User: What is the target, and how does the starting minibinder sit on it?

Target: MLGSCSDGDSTATGSSPGAGTGTPGATLSTSVVTFRSGAGQPVALNVEVADTAEKRARGLMLRTSLAEDDGMLFVFEGESKAGFYMKDTLIPLSIAFIDANGTIVDIQDMQPQTTDVHYSEKPYRYAVEANQGWYGKKGIVVGDKVEVPIDSQ

Starting design: MVKKIEKLLEKYSAEELVEIALEAAEKRGYEGYARGGKDEFQGNSDEELLKKLRKQIALIAVTDDDDPEIKVYVNFAALIANELLRRLKAR

Model: The target is a DUF192 domain-containing protein from a Chloroflexota bacterium. All structures and binding effects here are predictions, with no binder made or assayed.

The 91-residue binder uses a long loop and its fourth helix. In the loop, Tyr30 meets target Lys87 and Asp88, Tyr33 rests on target Tyr85, Glu40 pairs with target Arg56, and Phe41 touches target Ala53. Helix 4 lies along the target's helix around Ala57 and the following Met61 and Leu62, with salt bridges from Glu69 to target Arg58 and from Lys71 to target Asp88.

User: How does the binder fare with p.Glu31Ala and p.Asn75His?

Model: Loop residue Glu31 has no lasting contact, while Asn75 in helix 4 hydrogen-bonds to target Tyr85 and the backbone of target Ala57. The step is predicted to be beneficial and becomes the parent sequence, the running best on which further substitutions are made. His75 keeps both bonds and adds packing against target Ala57, Met61 and Tyr85 as the binder shifts. A ring that both bonds and fills space probably helps, although Ala31, still out of contact, may contribute.

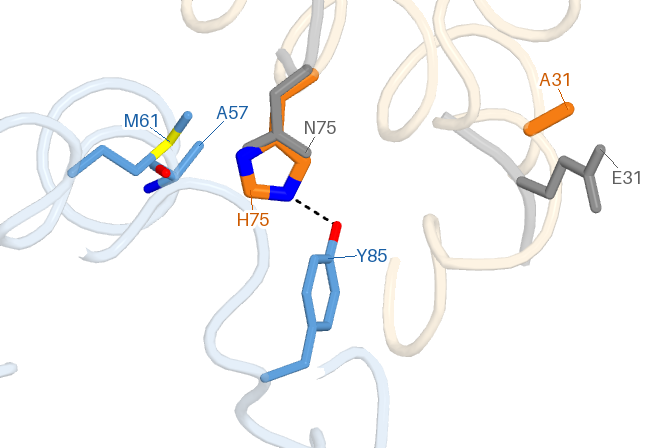
Substitutions p.Asn75His and p.Glu31Ala with target Ala57, Met61 and Tyr85, old side chains gray, new ones orange and target residues blue. Each close-up shows one of several predicted models, with close polar atoms joined by dashes; the discussion ignores those that don't recur across predictions.

User: What about p.Ala34Glu with p.Phe76Val?

Model: Ala34 in the loop grazes target Tyr85, and Phe76 in helix 4 covers target Ala53, Glu54 and Ala57. The pair scores far below the parent sequence, and no reliable binding position emerges. Valine may be too short to cover those alanines, or the new charge may be unwelcome.

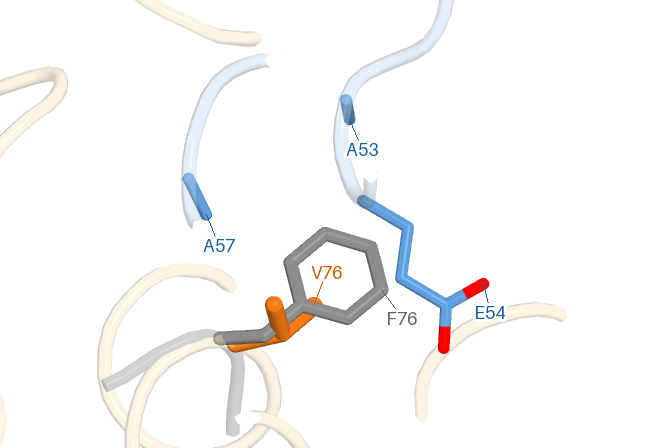
Substitution p.Phe76Val with target Ala53, Glu54 and Ala57.

User: And p.Gly36Ala with p.Gly37Phe?

Model: Neither loop glycine holds a steady contact. This step scores above the parent sequence and replaces it. In a shifted pose, Ala36 packs against target Gly83 and Tyr85 and forms a backbone-to-backbone hydrogen bond with that glycine, while Phe37 reaches target Leu2, Ala57 and Tyr85. Binder Arg28 also gains a backbone hydrogen bond to target Lys87. Added nonpolar surface and a less flexible loop could both help.

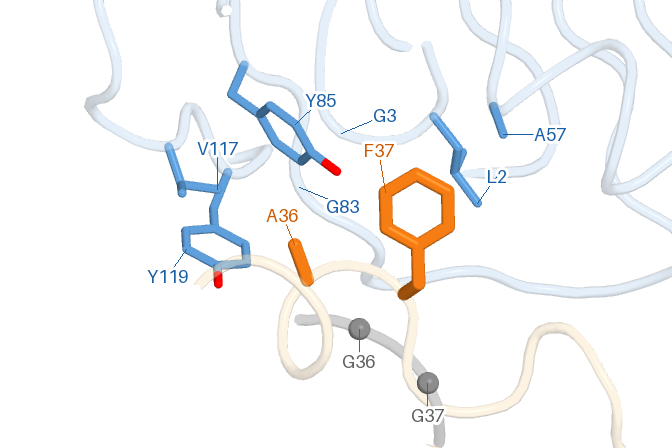
Substitutions p.Gly36Ala and p.Gly37Phe near target Leu2, Ala57, Gly83 and Tyr85.

User: What follows from p.Phe37Asn and p.Glu69Val?

Model: Phe37 has that nonpolar packing, and Glu69 pairs with target Arg58. The predicted effect is deleterious. Asn37 only brushes the target around Tyr85, Val69 gives up the salt bridge, and binder Ala36 loses hold of target Gly83. Weakening both loop and helix contacts is the likely cost.

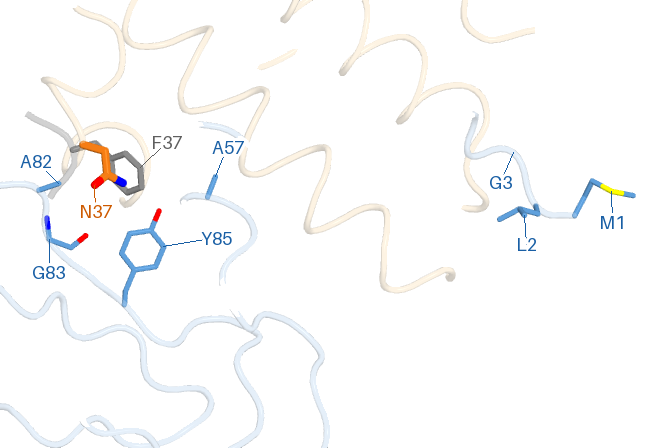
Substitution p.Phe37Asn near target Leu2, Ala57, Gly83 and Tyr85.

User: How do p.Tyr30Trp and p.Ala36Glu compare?

Model: Tyr30 lies against target Lys87 and hydrogen-bonds to target Asp88; Ala36 sits on target Gly83 and Tyr85. Together the substitutions are predicted to be strongly deleterious. Trp30 packs against target Tyr85 and Lys87 without the hydrogen bond, and Glu36 has no stable contact. A long, charged side chain may not fit where the backbones approach so closely.

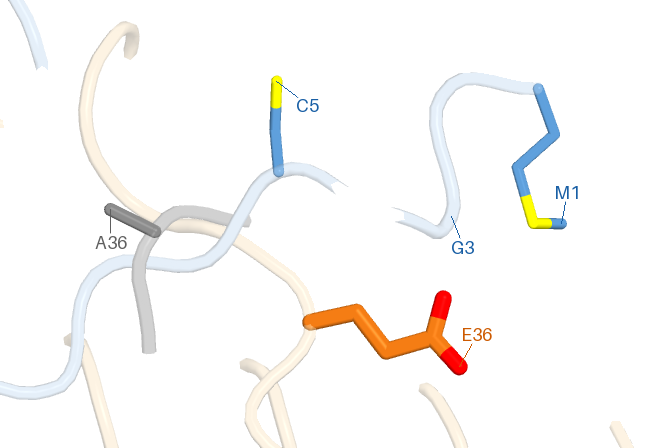
Substitution p.Ala36Glu with target Met1, Gly3 and Cys5, the old binder overlaid on the new pose.

User: Suppose the step is p.Phe37Lys with p.Glu40Phe?

Model: These replace the ring on target Leu2, Ala57 and Tyr85 and the acid paired with target Arg56. The result scores below the parent sequence. Lys37 touches target Tyr85 and bonds to the target's Gly83 backbone. Phe40 packs against target Thr13, Arg56 and Ala57, with a backbone hydrogen bond to the arginine. These contacts apparently cannot make up for the ring and salt bridge.

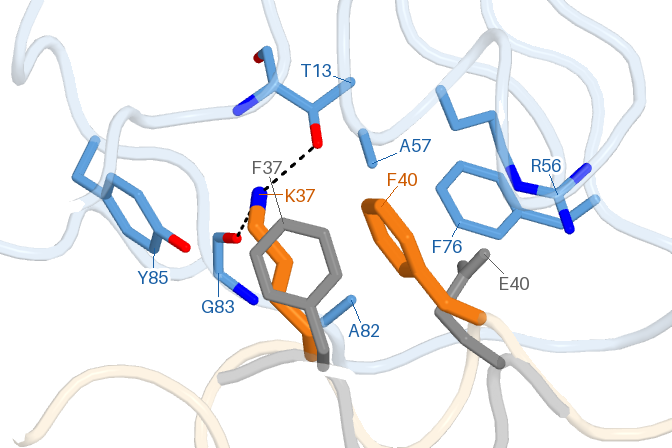
Substitutions p.Phe37Lys and p.Glu40Phe near target Thr13, Arg56, Ala57, Gly83 and Tyr85.

User: What do p.Glu40Ala and p.Glu69Asp do?

Model: The two glutamates pair with target Arg56 and Arg58, respectively. This design falls far below the parent sequence, with no dependable pose. Alanine cannot form a salt bridge and aspartate may be too short for its own, so both links could be failing together.

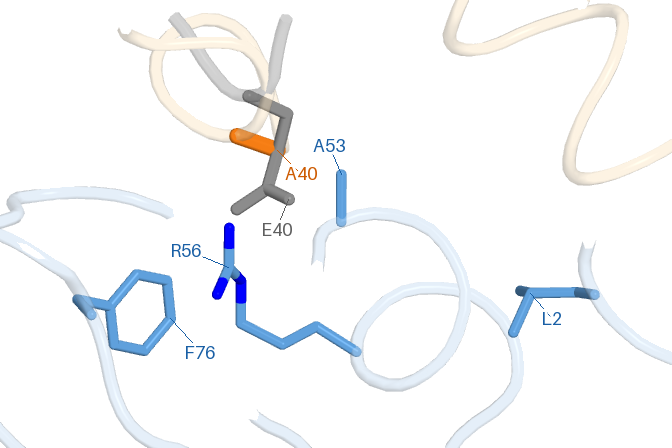
Substitution p.Glu40Ala with target Leu2, Ala53, Arg56 and Phe76.

User: And p.Tyr33Phe with p.Asn44Thr?

Model: Tyr33 now contacts target Tyr85, Lys87, Thr115 and Val117, and hydrogen-bonds to the threonine's backbone. Asn44, also in the loop, has no persistent contact. The step is predicted to be beneficial, giving a new parent sequence. Phe33 keeps the packing except with target Val117, Thr44 stays off the target, and the pose shifts. The hydroxyl seems dispensable, but the contacts do not explain the gain.

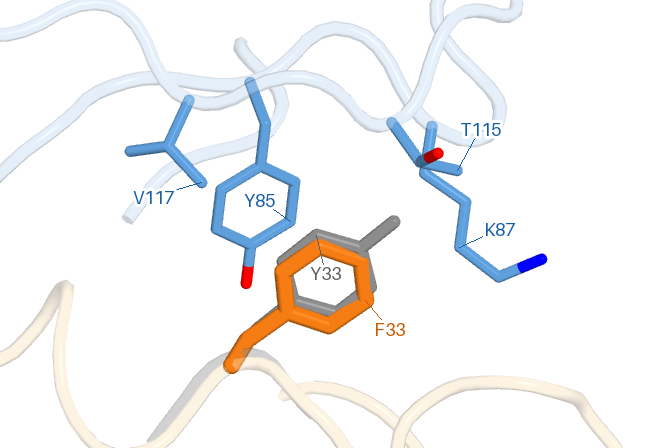
Substitution p.Tyr33Phe with target Tyr85, Lys87, Thr115 and Val117.

User: What happens with p.Tyr30Trp and p.Phe37Ile?

Model: Tyr30 still engages target Lys87 and Asp88, and Phe37 now lies against target Met1 and Tyr85. The combination scores below the parent sequence. Trp30 keeps both partners this time and adds target Tyr85, but Ile37 loses target Met1, and binder Ala36 loses its backbone bond. Branched isoleucine may seat the loop less well than a flat ring.

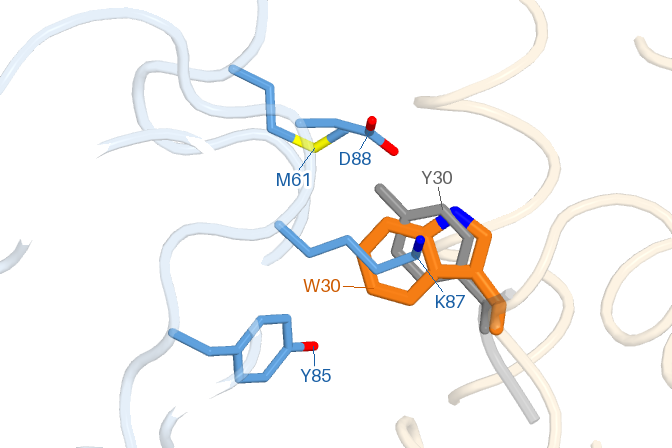
Substitution p.Tyr30Trp with target Met61, Tyr85, Lys87 and Asp88.

User: How about p.Tyr30Gln with p.Phe33Trp?

Model: Both old rings touch target Lys87; Tyr30 also bonds to target Asp88, and Phe33 meets target Tyr85 and Thr115. A strongly deleterious effect is predicted. Trp33 retains the same partners, whereas Gln30 hardly reaches target Asp88, and binder Arg28 and Ala36 lose their backbone bonds. That suggests the missing ring at 30 matters, though tryptophan's bulk could also displace the loop.

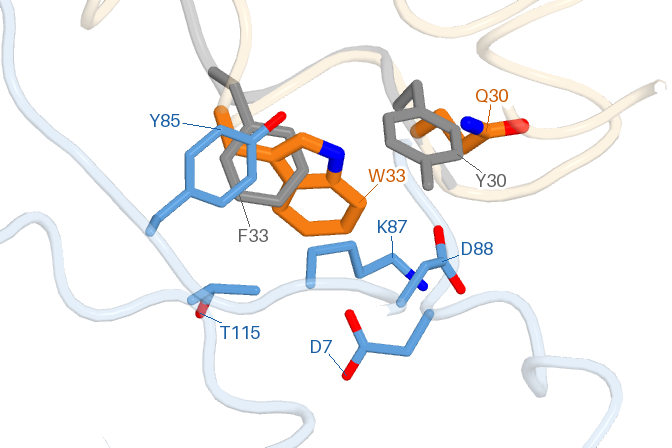
Substitutions p.Phe33Trp and p.Tyr30Gln near target Tyr85, Lys87, Asp88 and Thr115, the old binder overlaid on the new pose.

User: What of p.Tyr30Glu and p.Phe37Met?

Model: They replace the tyrosine at target Lys87 and Asp88 and the phenylalanine at target Met1 and Tyr85. The step scores far below the parent sequence. Glu30 forms a salt bridge with target Lys87 but sits close to the like-charged Asp88, and repulsion may offset the gain. Met37 keeps only target Tyr85, and binder His75 loses its bond to target Ala57.

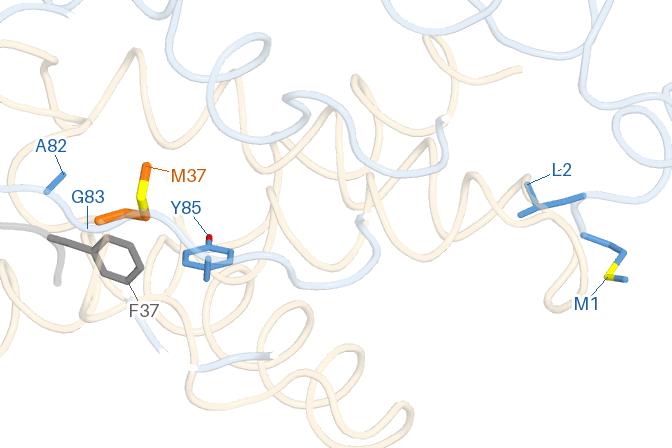
Substitution p.Phe37Met near target Met1, Gly83 and Tyr85.

User: And p.Ala36Pro with p.Glu40Asn?

Model: Ala36 bonds to the backbone of target Gly83, while Glu40 pairs with target Arg56 and touches target Met1. This is predicted to be deleterious. Pro36, which has no backbone NH to donate, loses steady contact. Asn40 touches target Ala53 and hydrogen-bonds to target Arg56, probably a weaker link than the charge pair.

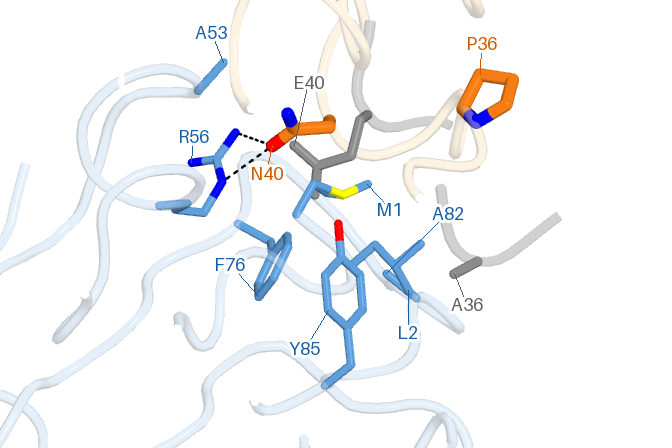
Substitutions p.Glu40Asn and p.Ala36Pro near target Met1, Ala53, Arg56 and Tyr85.

User: Where do p.Lys71Ile and p.Phe76Tyr land?

Model: In helix 4, Lys71 forms a salt bridge with target Asp88, and Phe76 covers target Ala53, Glu54 and Ala57. The pair lands below the parent sequence. Both replacements keep their packing partners, but Ile71 leaves a nonpolar group against an acid. The lost salt bridge is the likelier cause, though the added hydroxyl is not tried separately.

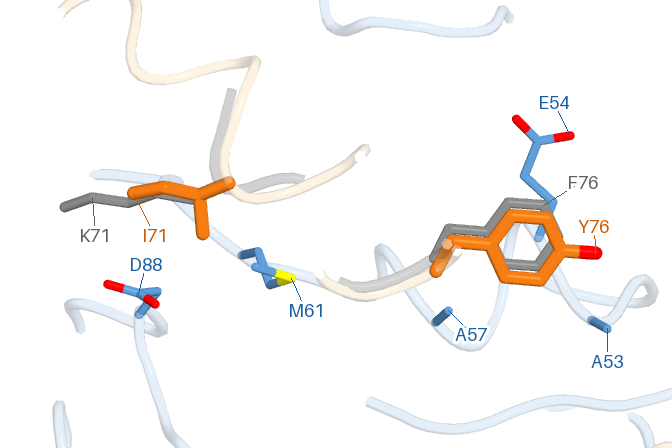
Substitutions p.Phe76Tyr and p.Lys71Ile near target Ala53, Glu54, Ala57 and Asp88.

User: What is expected from p.Phe33Met and p.Leu79Val?

Model: Phe33 rests on target Tyr85, Lys87 and Thr115, and Leu79 in helix 4 skims target Met1, Ala57 and Tyr85. The prediction is deleterious. Met33 keeps the same partners, while Val79 loses contact. A flexible chain may pack less firmly than a ring, but the contacts leave the cause unclear.

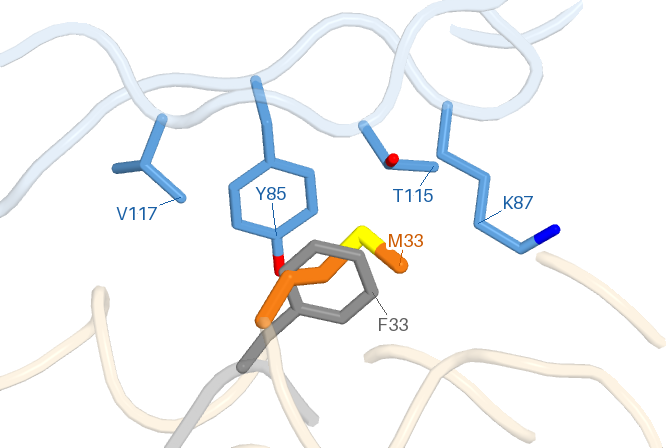
Substitution p.Phe33Met with target Tyr85, Lys87, Thr115 and Val117.

User: And p.Arg35Ile with p.Leu79Phe?

Model: Both old residues touch lightly, loop residue Arg35 at target Tyr119 and Leu79 at target Met1, Ala57 and Tyr85. The design scores far below the parent sequence. Ile35 has no lasting contact, Phe79 packs against target Ala57, and the binder shifts. Those small contact changes do not account for so large a drop.

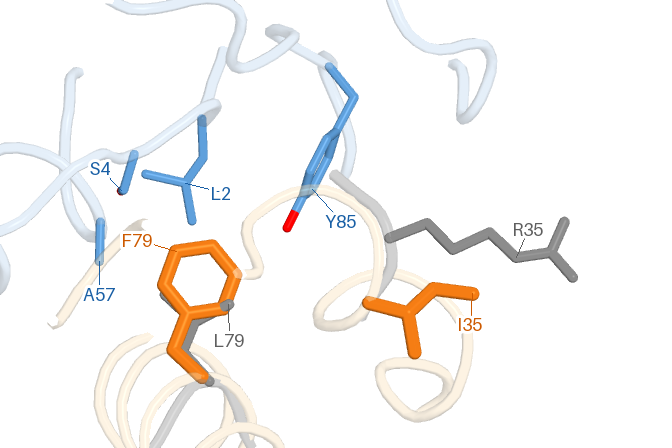
Substitutions p.Leu79Phe and p.Arg35Ile near target Leu2, Ala57 and Tyr85, the old binder overlaid on the new pose.

User: How do p.Tyr30Gln and p.His75Asn fare?

Model: Tyr30 holds target Lys87 and Asp88, and His75 nestles among target Ala57, Met61 and Tyr85. The step is predicted to be strongly deleterious. Gln30 again only grazes target Asp88. Asn75 keeps the backbone bond to target Ala57 and touches target Met61, but loses target Tyr85. This fits the earlier hint that histidine helps, without isolating it.

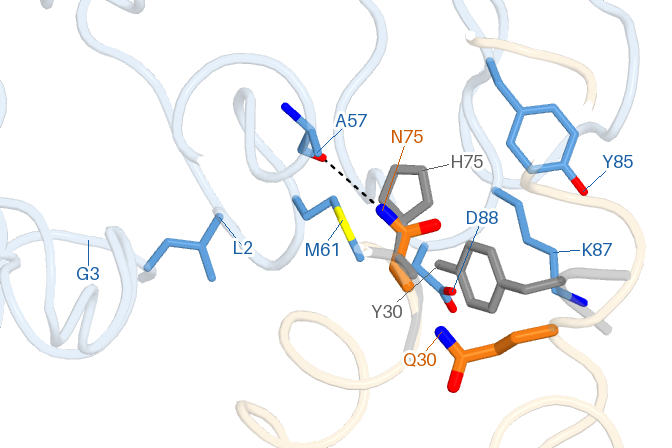
Substitutions p.His75Asn and p.Tyr30Gln near target Ala57, Met61, Tyr85, Lys87 and Asp88.

User: What about p.Glu40Pro with p.Gln56Leu?

Model: Glu40 contacts target Met1 and Arg56; Gln56, in the binder's third helix, is just within reach of target Glu54. The result scores far below the parent sequence and yields no trustworthy pose. Proline removes the charge and may distort the loop, while the leucine's share is unknown.

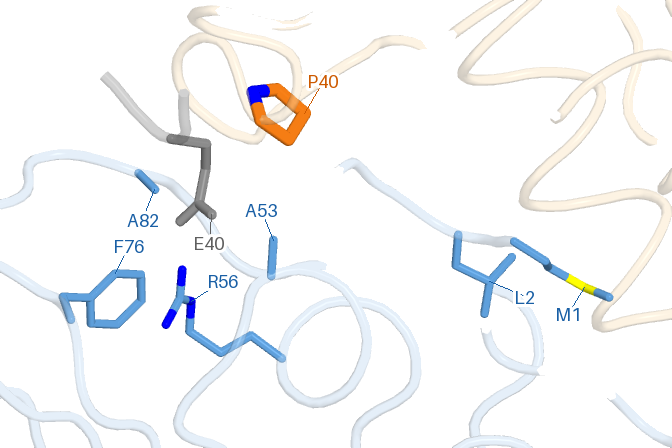
Substitution p.Glu40Pro near target Met1, Ala53, Arg56 and Phe76.

User: And p.Gly29Asp with p.Tyr30Arg?

Model: Loop residue Gly29 brushes target Lys87, beside Tyr30's contacts with target Lys87 and Asp88. The predicted effect is strongly deleterious, and the binder adopts a different pose. Asp29 packs against target Lys87, but Arg30 finds no steady partner. Arginine may be repelled by that lysine, and losing glycine may restrict the loop.

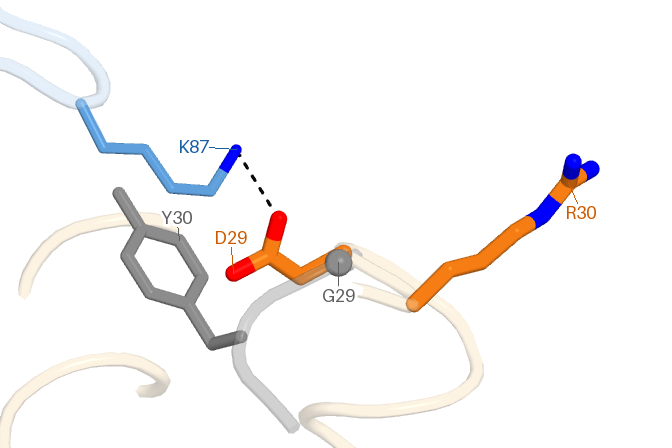
Substitutions p.Tyr30Arg and p.Gly29Asp with target Lys87, the old binder overlaid on the new pose.

User: Which design comes out best overall?

Model: It is the parent sequence carrying p.Glu31Ala, p.Tyr33Phe, p.Gly36Ala, p.Gly37Phe, p.Asn44Thr and p.Asn75His. It scores far above the start, and its interface is predicted with confidence.

Final design: MVKKIEKLLEKYSAEELVEIALEAAEKRGYAGFARAFKDEFQGTSDEELLKKLRKQIALIAVTDDDDPEIKVYVHFAALIANELLRRLKAR

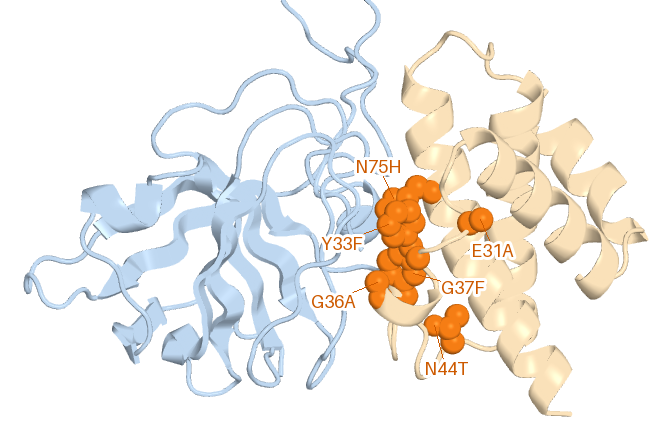
The final complex, target pale blue and binder pale orange, with side chains that differ from the start as orange spheres.

User: What does this target want from a binder?

Model: Every step changes two residues, so individual preferences are inferences. The predictions favor surrounding target Tyr85 with Phe33, a small Ala36 whose backbone can bond to target Gly83, Phe37, and His75, which both packs and hydrogen-bonds. Position 30 does best as tyrosine, resting on target Lys87 while bonding to target Asp88.

Along the target's helix and the adjoining loop, they favor nonpolar cover from Phe41, Pro68, Val72 and Phe76. Complementary charges complete the interface: Glu40 for target Arg56, Glu69 for target Arg58, and Lys71 for target Asp88.

The predictions argue against giving up those salt bridges, replacing the rings at 30, 33, 37, 75 or 76 with nonaromatic side chains, and putting glutamate or proline at 36. Extra bulk is no sure gain either, since designs with tryptophan at 30 or 33, or phenylalanine at 79, all score below their parent sequences.